Student: The target is the bacterial Mth938-like domain-containing protein, and a 67-residue minibinder is being changed against it.
Target sequence: MITGYRFGKIVIDGKPFTHDLILIGNEIKPDWWRTESHRLDIEDIRSVIEEAHPTILVLGAGKFGMMKVPEETKNWLTAQGVQLIVETTGKAVKIYNRLSETQNIVGAFHISC
Starting binder: QPFSEDEQERFFDRTVEEAKRVRTPGGARRFLRDLRRALRRRGETREHRLFYKEMRYVAREALKANQ

Here is the predicted structure of the unmutated complex.
Amino acid sequence: MITGYRFGKIVIDGKPFTHDLILIGNEIKPDWWRTESHRLDIEDIRSVIEEAHPTILVLGAGKFGMMKVPEETKNWLTAQGVQLIVETTGKAVKIYNRLSETQNIVGAFHISC
Amino acid sequence: QPFSEDEQERFFDRTVEEAKRVRTPGGARRFLRDLRRALRRRGETREHRLFYKEMRYVAREALKANQ
């Protein structure tokens, strides 16, 4: 359960994290790193999608929504049967909490811009 | 004087919009200088260092869009 979020800090079940991270069910994958910090490439999420086979990927694109998703990545996710939801991280946190109660989802959160 | 949570949110929101309006390299330098000064007056927190780094990125993207 994501219990807090502000620029540069996300709180999962009361535990604070100061780096980007991915959530798969109850598992926290901290220190999520991307080749380009403001872009989501296929290789940044391939292993997670192949491991979890989610129906939905919720992407927090930063507090100000500066992270971009190339069409190539969107098309790959569709080919994997994954619905992509992209929102600012503040909104993405709320969506993730709501959907994770009933669905097989992955949350990927960029916590700065 | 540290920001309150509300003050920081408003300041960050205004600052992002200022960064997006940068049009020249000279404007970018002045924006970043003034921002660094403002943040130092509020403290040298990890969040402030990160925010400054991100505003440098936003200003550079604004310069690219203007070319």
């Amino acid at each position: 359960m994501i219990t807090g979020y502000r620029f540069g800090k996300i709180v999962i079940d009361g535990k604070p994290f100061t780096h980007d991270l991915i959530l798969i069910g109850n598992e926290i994958k901290p220190d999520w790193w991307r080749t380009e910090s403001h872009r989501l490439d296929i290789e940044d999420i391939r292993s997670v999608i192949e491991e979890a086979h989610p129906t939905i990927l919720v992407l927090g694109a930063g507090k100000f929504g500066m992270m971009k998703v190339p069409e190539e990545t969107k098309n790959w996710l569709t080919a994997q049967g994954v619905q992509l939801i992209v929102e600012t991280t503040g909104k993405a946190v709320k969506i993730y909490n709501r959907l994770s109660e009933t669905q097989n989802i992955v949350g990927a959160f960029h916590i700065s811009c | 004087q540290p920001f309150s949570e509300d003050e920081q949110e408003r300041f960050f929101d205004r600052t992002v919009e200022e960064a997006k309006r940068v049009r020249t390299p000279g404007g970018a330098r002045r924006f970043l200088r003034d921002l660094r000064r403002a943040l130092r007056r509020r403290g040298e927190t990890r969040e402030h260092r990160l925010f400054y780094k991100e505003m440098r990125y936003v200003a550079r993207e604004a310069l690219k869009a203007n070319q």
Every structure and every binding outcome here is computed from models, and none has been tested in the lab. Take the first mutant, K to L at position 20 of the binder, on helix 1. Would it outcompete the running best, which for now is the starting binder?

Tutor: Plausibly not; the two look evenly matched in the predictions, so K20 stays. The lysine makes only slight contact with the target's M66, and the leucine finds no steady partner at all. With so little at stake in either form, a near tie is unsurprising.

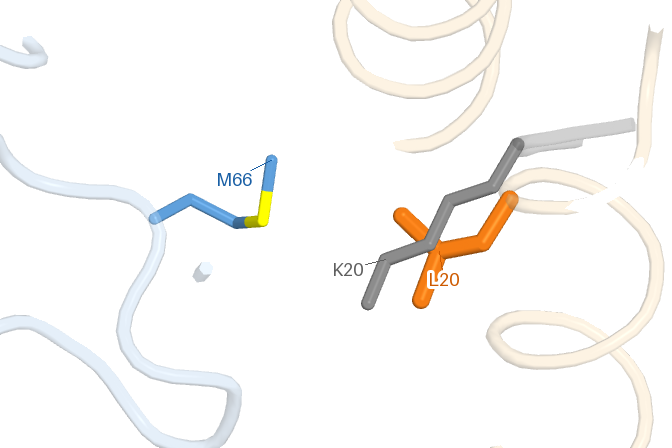
K to L at position 20 of the binder, near target residue M66, with the old side chain in gray, the new one in orange and the target in blue. Here and below, any dashes link polar atoms that lie close in one sampled model; some don't hold up in repeat predictions, and the text doesn't count them.

Student: Next, V to Y at position 16, also on helix 1. How would that change the binder's engagement with the target?

Tutor: It is predicted to strengthen engagement, so Y16 joins the running best. V16 already sits against the target's F64, and Y16 keeps that contact. My inference is that a broad aromatic ring covers F64 better than a small aliphatic side chain. In the same model, the binder's E5 forms a salt bridge with the target's R6, and E9 comes to rest against R6 too.

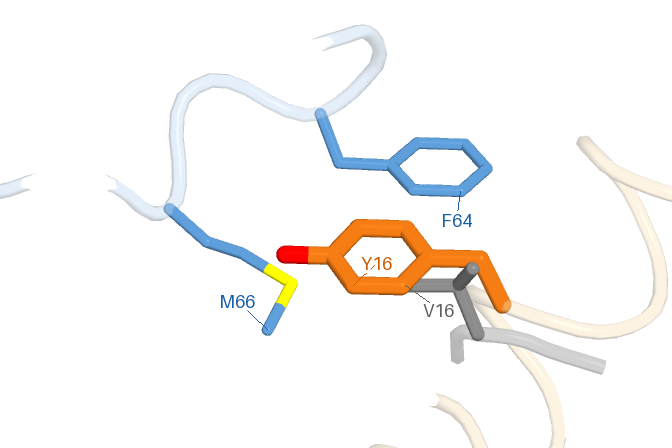
V to Y at position 16 of the binder, with target residues F64 and M66.

Student: Now three changes together: F to Y at position 12, Y to K at position 16 and R to F at position 46. The first two are on helix 1 and the third is on helix 3. True or false: this mutant strengthens binding to the target?

Tutor: False; binding is predicted to get much weaker. Before the changes, F12 touches the target's F7, Y16 touches F64 and R46 lies along T18. Afterward the model can't place any of the three new side chains with confidence. Putting a charged lysine where a ring met F64 is a likely problem, but the three changes can't be separated here. None is kept.

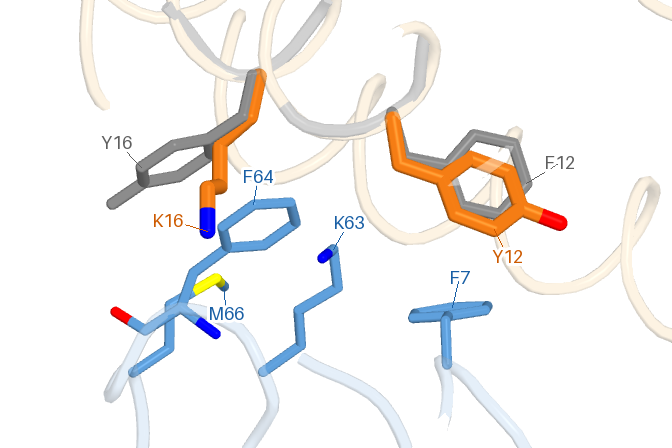
F to Y at position 12 and Y to K at position 16 of the binder, laid onto the earlier design's pose, with target residues F7, K63, F64 and M66.

Student: Another triple: E to R at position 17 on helix 1, plus E to Q at position 47 and A to V at position 62 on helix 3. After these, how well does the binder bind?

Tutor: Probably better than before, by the predictions, and all three changes carry forward. Only position 47 touches the target directly. E47 has a salt bridge with the target's R6, while Q47 instead hydrogen-bonds to the backbone of F7. Elsewhere, the binder's E54 now reaches F7 and H38, and E61 reaches M66. Positions 17 and 62 have no steady contact in either form, and nothing shows which change deserves the credit.

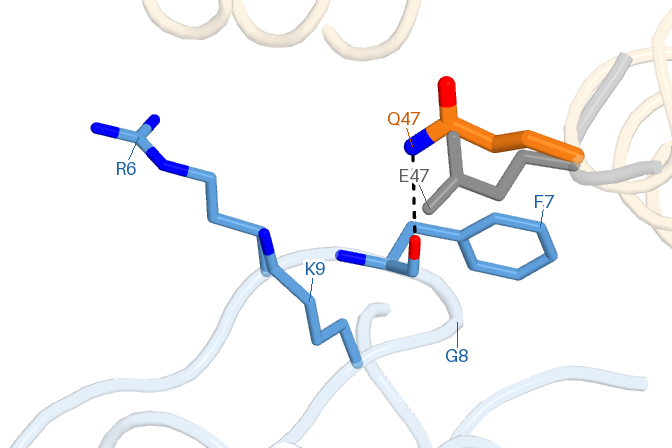
E to Q at position 47 of the binder, with target residues R6, F7, G8 and K9.

Student: E61 now lies against the target's M66, near the end of helix 3. Would the mutant with E to Q at position 61 outcompete the running best?

Tutor: No, plausibly it would lose. Q61 still touches M66, so the listed contacts don't account for the drop. What disappears is the negative charge, which may suit this part of the target even without a clear partner. E61 stays.

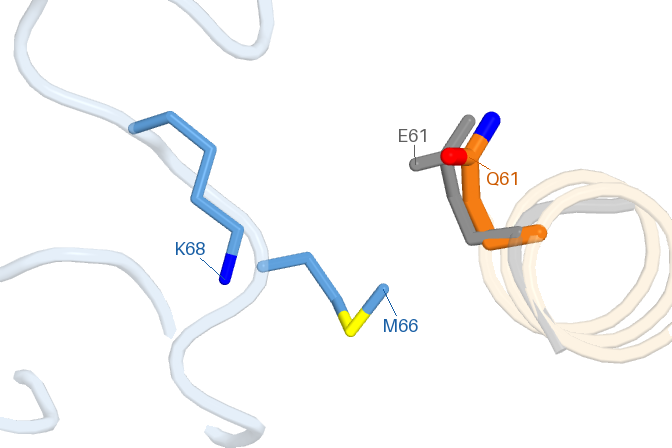
E to Q at position 61 of the binder, with target residues M66 and K68.

Student: What about a large aromatic at the same place, E to W at position 61? How would it change engagement with the target?

Tutor: It is expected to weaken engagement. W61 also keeps the contact with M66, yet its bulk and ring bring no predicted gain. As with glutamine, the charge is gone, which is a possible reason but not a proven one. The running best keeps E61.

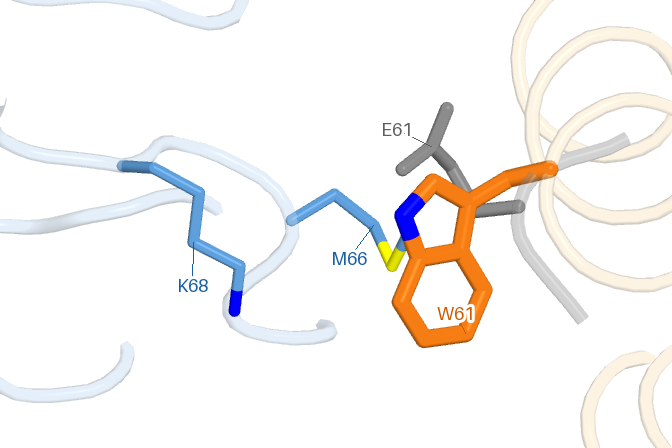
E to W at position 61 of the binder, with target residues M66 and K68.

Student: Further back along helix 3 is F51. True or false: F to M at position 51 strengthens binding to the target?

Tutor: False; the predicted binding gets much weaker. F51 lies against two target phenylalanines, F7 and F64, and M51 holds on to F7 only. Nearby, E54 trades its contact with H38 for one with S112. Methionine is still greasy, so I infer that the flat aromatic ring is what this spot needs.

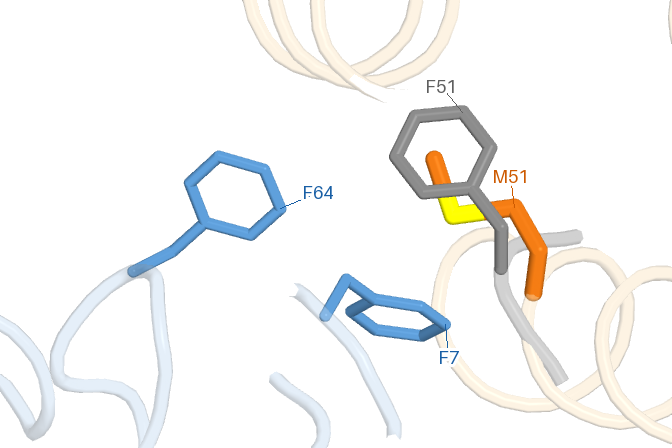
F to M at position 51 of the binder, with target residues F7 and F64.

Student: Back on helix 1, Y to F at position 16 removes just a hydroxyl. After that, how well does the binder bind?

Tutor: Probably less well than before, in the model's estimate. F16 still rests against the target's F64, so the ring contact survives. The hydroxyl seems to help, perhaps because a polar group suits the edge of the interface, though no listed contact shows how. Y16 remains.

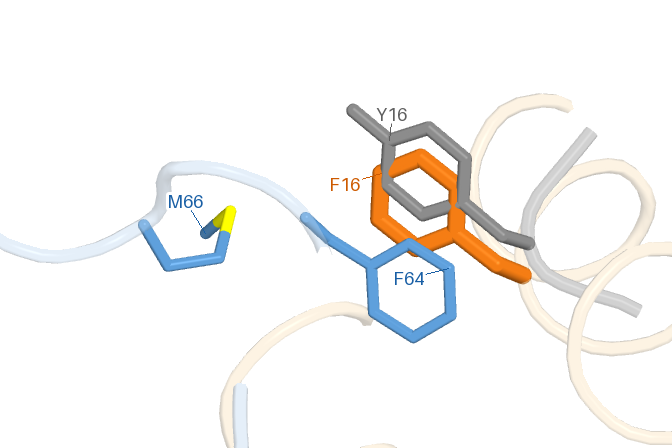
Y to F at position 16 of the binder, with target residues F64 and M66.

Student: E44 is in the loop just before helix 3. Would a mutant with E to G at position 44 outcompete the running best?

Tutor: Yes, plausibly it would, and G44 becomes part of the running best. Neither the glutamate nor the glycine has a steady contact with the target. The one listed difference is a loss: R46 gives up a hydrogen bond to the backbone of the target's T18. The contacts therefore don't explain the predicted gain.

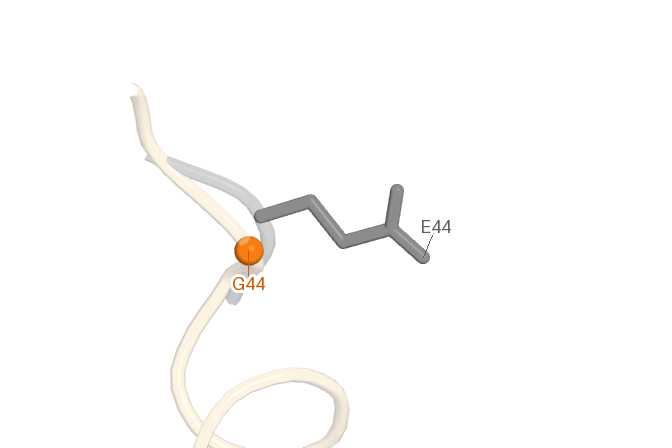
E to G at position 44 of the binder, with no target residue close enough to be drawn.

Student: Three at once again: F to Y at position 12 and Y to M at position 16 on helix 1, with E to Q at position 54 on helix 3. How would they change engagement with the target?

Tutor: They are predicted to weaken it severely. Y12 still touches the target's F7 and M16 still touches F64. Position 54 changes most: E54 touches F7, H38 and C113 and hydrogen-bonds to H38, while Q54 keeps only C113. Neighboring L50 also loses S112, and K53 loses C113. That points toward the lost glutamate, but the changes came together, so the blame can't be assigned. All three are dropped.

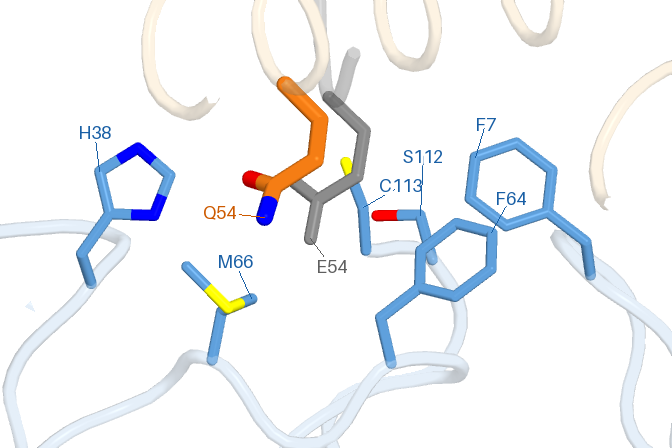
E to Q at position 54 of the binder, with target residues F7, H38, F64, M66, S112 and C113.

Student: Return to position 61 with a flexible, greasy side chain. True or false: E to M there strengthens binding to the target?

Tutor: False; binding is predicted to become far weaker. M61 loses the steady contact that E61 has with the target's M66. The effect spreads, as L50 and K53 both let go of C113 and E54 lets go of H38. Swapping charge for grease again looks like a poor trade here.

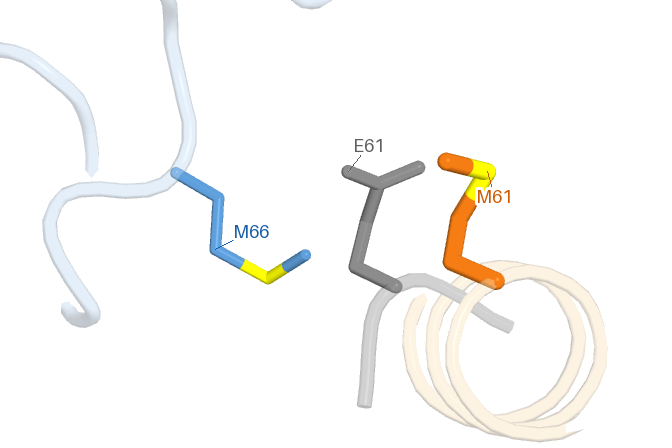
E to M at position 61 of the binder, with target residue M66.

Student: Near the start of helix 1, E5 faces the target's R6 and K9. After E to K at position 5, how well does the binder bind?

Tutor: Probably much less well than before, according to the predictions. E5 forms salt bridges with both R6 and K9, and K5 hardly meets R6 at all. The likely reason is simple: a positive side chain now faces two positive ones, so attraction turns into repulsion.

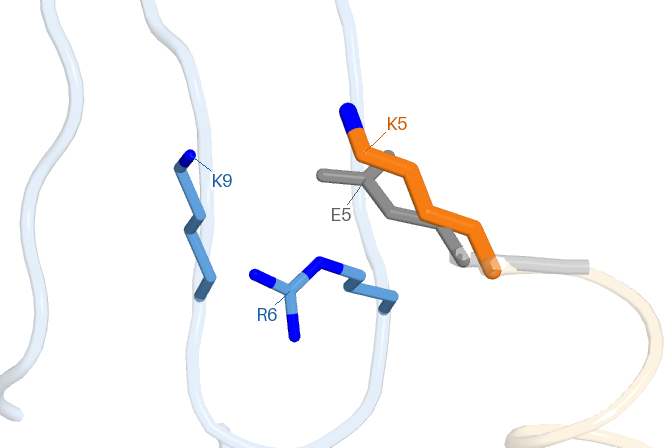
E to K at position 5 of the binder, with target residues R6 and K9.

Student: On helix 3, K53 lies beside the target's C113. Would the mutant with K to G at position 53 outcompete the running best?

Tutor: No, plausibly it would lose, and by a wide margin. G53 has no side chain to offer, so the contact with C113 goes, and L50 loses its own contact with C113 as well. Glycine also tends to loosen a helix, which may add to the damage.

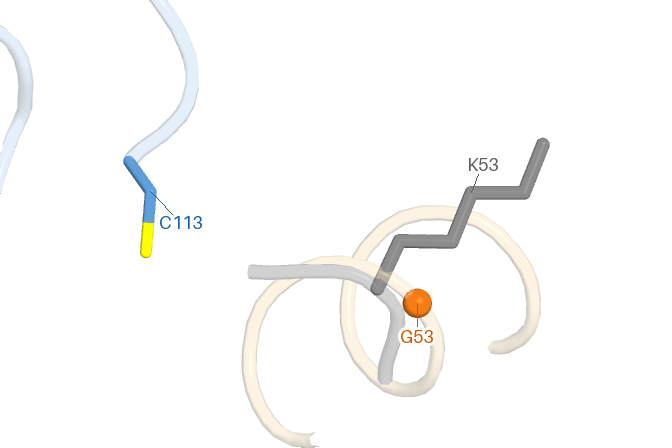
K to G at position 53 of the binder, with target residue C113.

Student: E9 is one turn along helix 1 from E5. How would E to G at position 9 change engagement with the target?

Tutor: It is predicted to weaken engagement drastically. E9 does three jobs: it lies against the target's R6, hydrogen-bonds to the backbone of F7 and forms a salt bridge with K63. Glycine can do none of these with a side chain, and the model no longer places this position confidently. Losing the negative charge between two positive residues is a plausible cause.

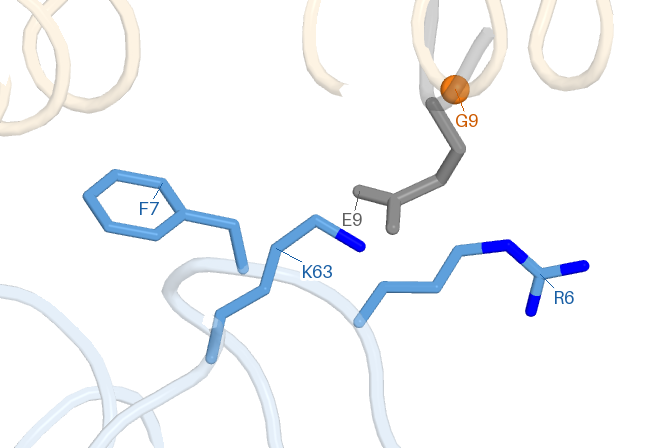
E to G at position 9 of the binder, laid onto the earlier design's pose, with target residues R6, F7 and K63.

Student: D13, another turn along, also pairs with the target's K63. True or false: D to N at position 13 strengthens binding to the target?

Tutor: False; the prediction is much weaker binding. N13 still reaches K63, but through a hydrogen bond and not a salt bridge. On helix 3, E54 picks up S112 and loses H38, while L50 and K53 both lose C113. The shapes of aspartate and asparagine are nearly the same, so the missing charge is the likely culprit.

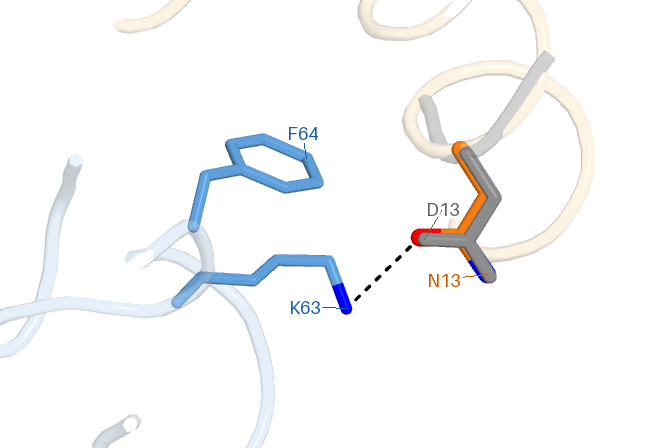
D to N at position 13 of the binder, with target residues K63 and F64.

Student: Three changes on helix 3: E to D at position 54, M to L at position 55 and E to K at position 61. After these, how well does the binder bind?

Tutor: Probably far less well than before, the model suggests. E54 touches F7, H38 and C113 on the target and hydrogen-bonds to H38, M55 touches F64, and E61 touches M66. None of the replacements is placed confidently. Aspartate is shorter than glutamate and may not reach as far, but this mutant can't show which change does the harm.

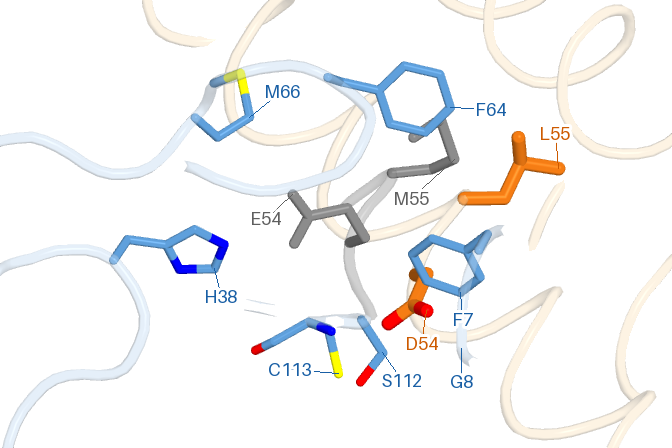
E to D at position 54 and M to L at position 55 of the binder, laid onto the earlier design's pose, with target residues F7, G8, H38, F64, M66, S112 and C113.

Student: Position 51 again, this time with a charge. Would the mutant with F to K there outcompete the running best?

Tutor: No, plausibly it would lose badly. K51 still touches the target's F7 but not F64. Q47 loses its hydrogen bond to the F7 backbone, and L50 loses F7 and S112. Some contacts appear, with E54 hydrogen-bonding to S112 and to the backbone of C113, and V58 reaching F64, but they don't rescue the prediction. Lysine, like methionine, has no aromatic ring to set against the two phenylalanines.

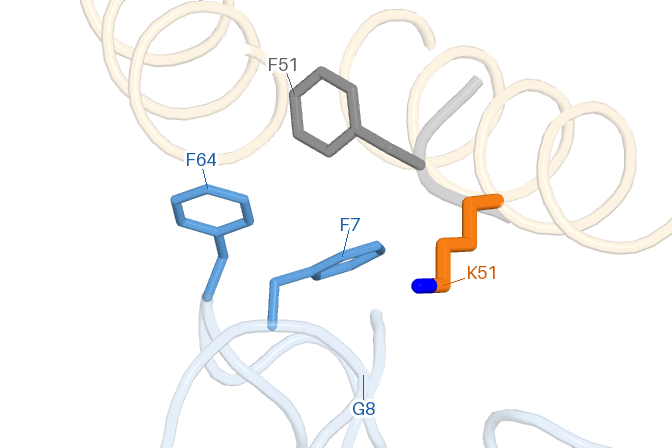
F to K at position 51 of the binder, with target residues F7, G8 and F64.

Student: Next, E to Y at position 9 and F to I at position 12 on helix 1, with L to Y at position 50 on helix 3. How would this trio change engagement with the target?

Tutor: It is predicted to weaken engagement greatly. The running best uses E9 for R6, K63 and the F7 backbone, F12 for F7, and L50 for F7, S112 and C113. None of the new side chains has a confident position. Losing the charge at position 9 probably hurts, but the shares of the other two remain unknown.

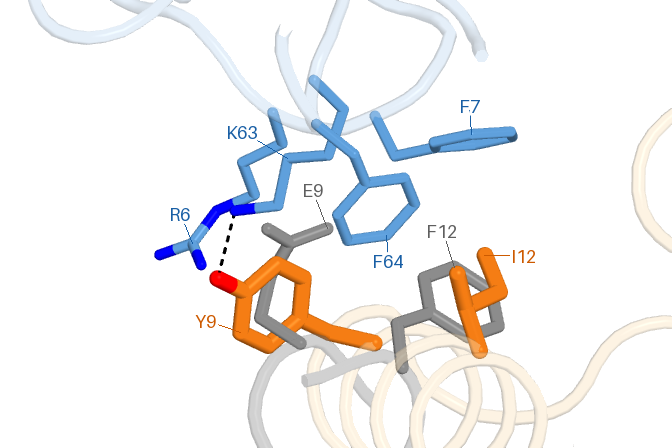
E to Y at position 9 and F to I at position 12 of the binder, with target residues R6, F7, K63 and F64.

Student: Y to F at position 16 was tried before G44 came in. True or false: with G44 present, it strengthens binding to the target?

Tutor: False; predicted binding gets weaker again. F16 touches F64 and now M66 too, yet L50 and K53 lose C113, and E54 swaps H38 for S112. The same result in two backgrounds makes the case for the tyrosine hydroxyl firmer, though still an inference.

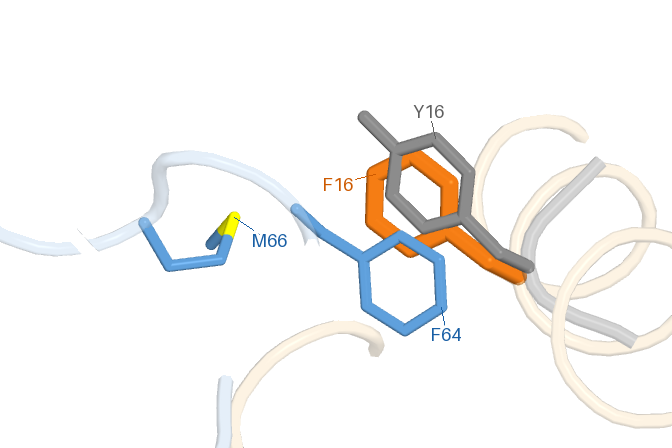
Y to F at position 16 of the binder, tried with G44 present, with target residues F64 and M66.

Student: So which design is the overall best?

Tutor: The one carrying Y16, R17, G44, Q47 and V62, which is predicted to bind far better than the starting binder.
Final binder: QPFSEDEQERFFDRTYREAKRVRTPGGARRFLRDLRRALRRRGGTRQHRLFYKEMRYVAREVLKANQ

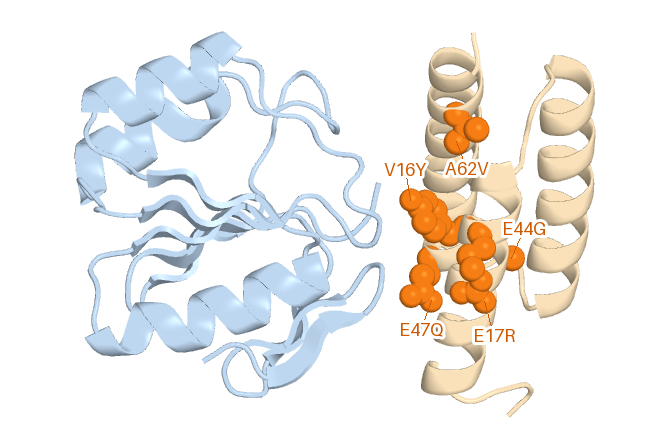
The whole final complex, with the target in pale blue, the binder in pale orange and the side chains that differ from the start as orange spheres.

Student: What does this target want from a binder, then?

Tutor: The predictions favor two helices that do different work. Helix 1 should bring negative charge to the target's R6, K9 and K63. E5, E9 and D13 fill that role, and the single changes that reversed or removed their charge all look very costly. D6 also pairs with R6, but it was never varied.

The middle of the site, around F7 and F64, favors aromatic side chains. F51 looks essential as a ring, since both methionine and lysine fail there. At position 16, tyrosine is favored over both valine and phenylalanine. F12 and L50 also sit against F7, but their replacements came only in groups, so keeping them is prudent, not proven.

On the rest of helix 3, K53 should keep its side chain beside C113. E54 reaches F7, H38 and C113 and is probably worth keeping, though it too was changed only alongside others. At position 61, next to M66, glutamate is favored over glutamine, tryptophan and methionine, so more grease is not the answer there. Q47, with its hydrogen bond to the F7 backbone, came in with a successful group and has not been tested alone.

Above all, the predictions advise against positive charge facing R6 and K9, against glycine at the contact positions tried in the helices, and against giving up the ring at position 51. Glycine in the loop at position 44 is a different matter: it is favored, for reasons the contacts don't reveal.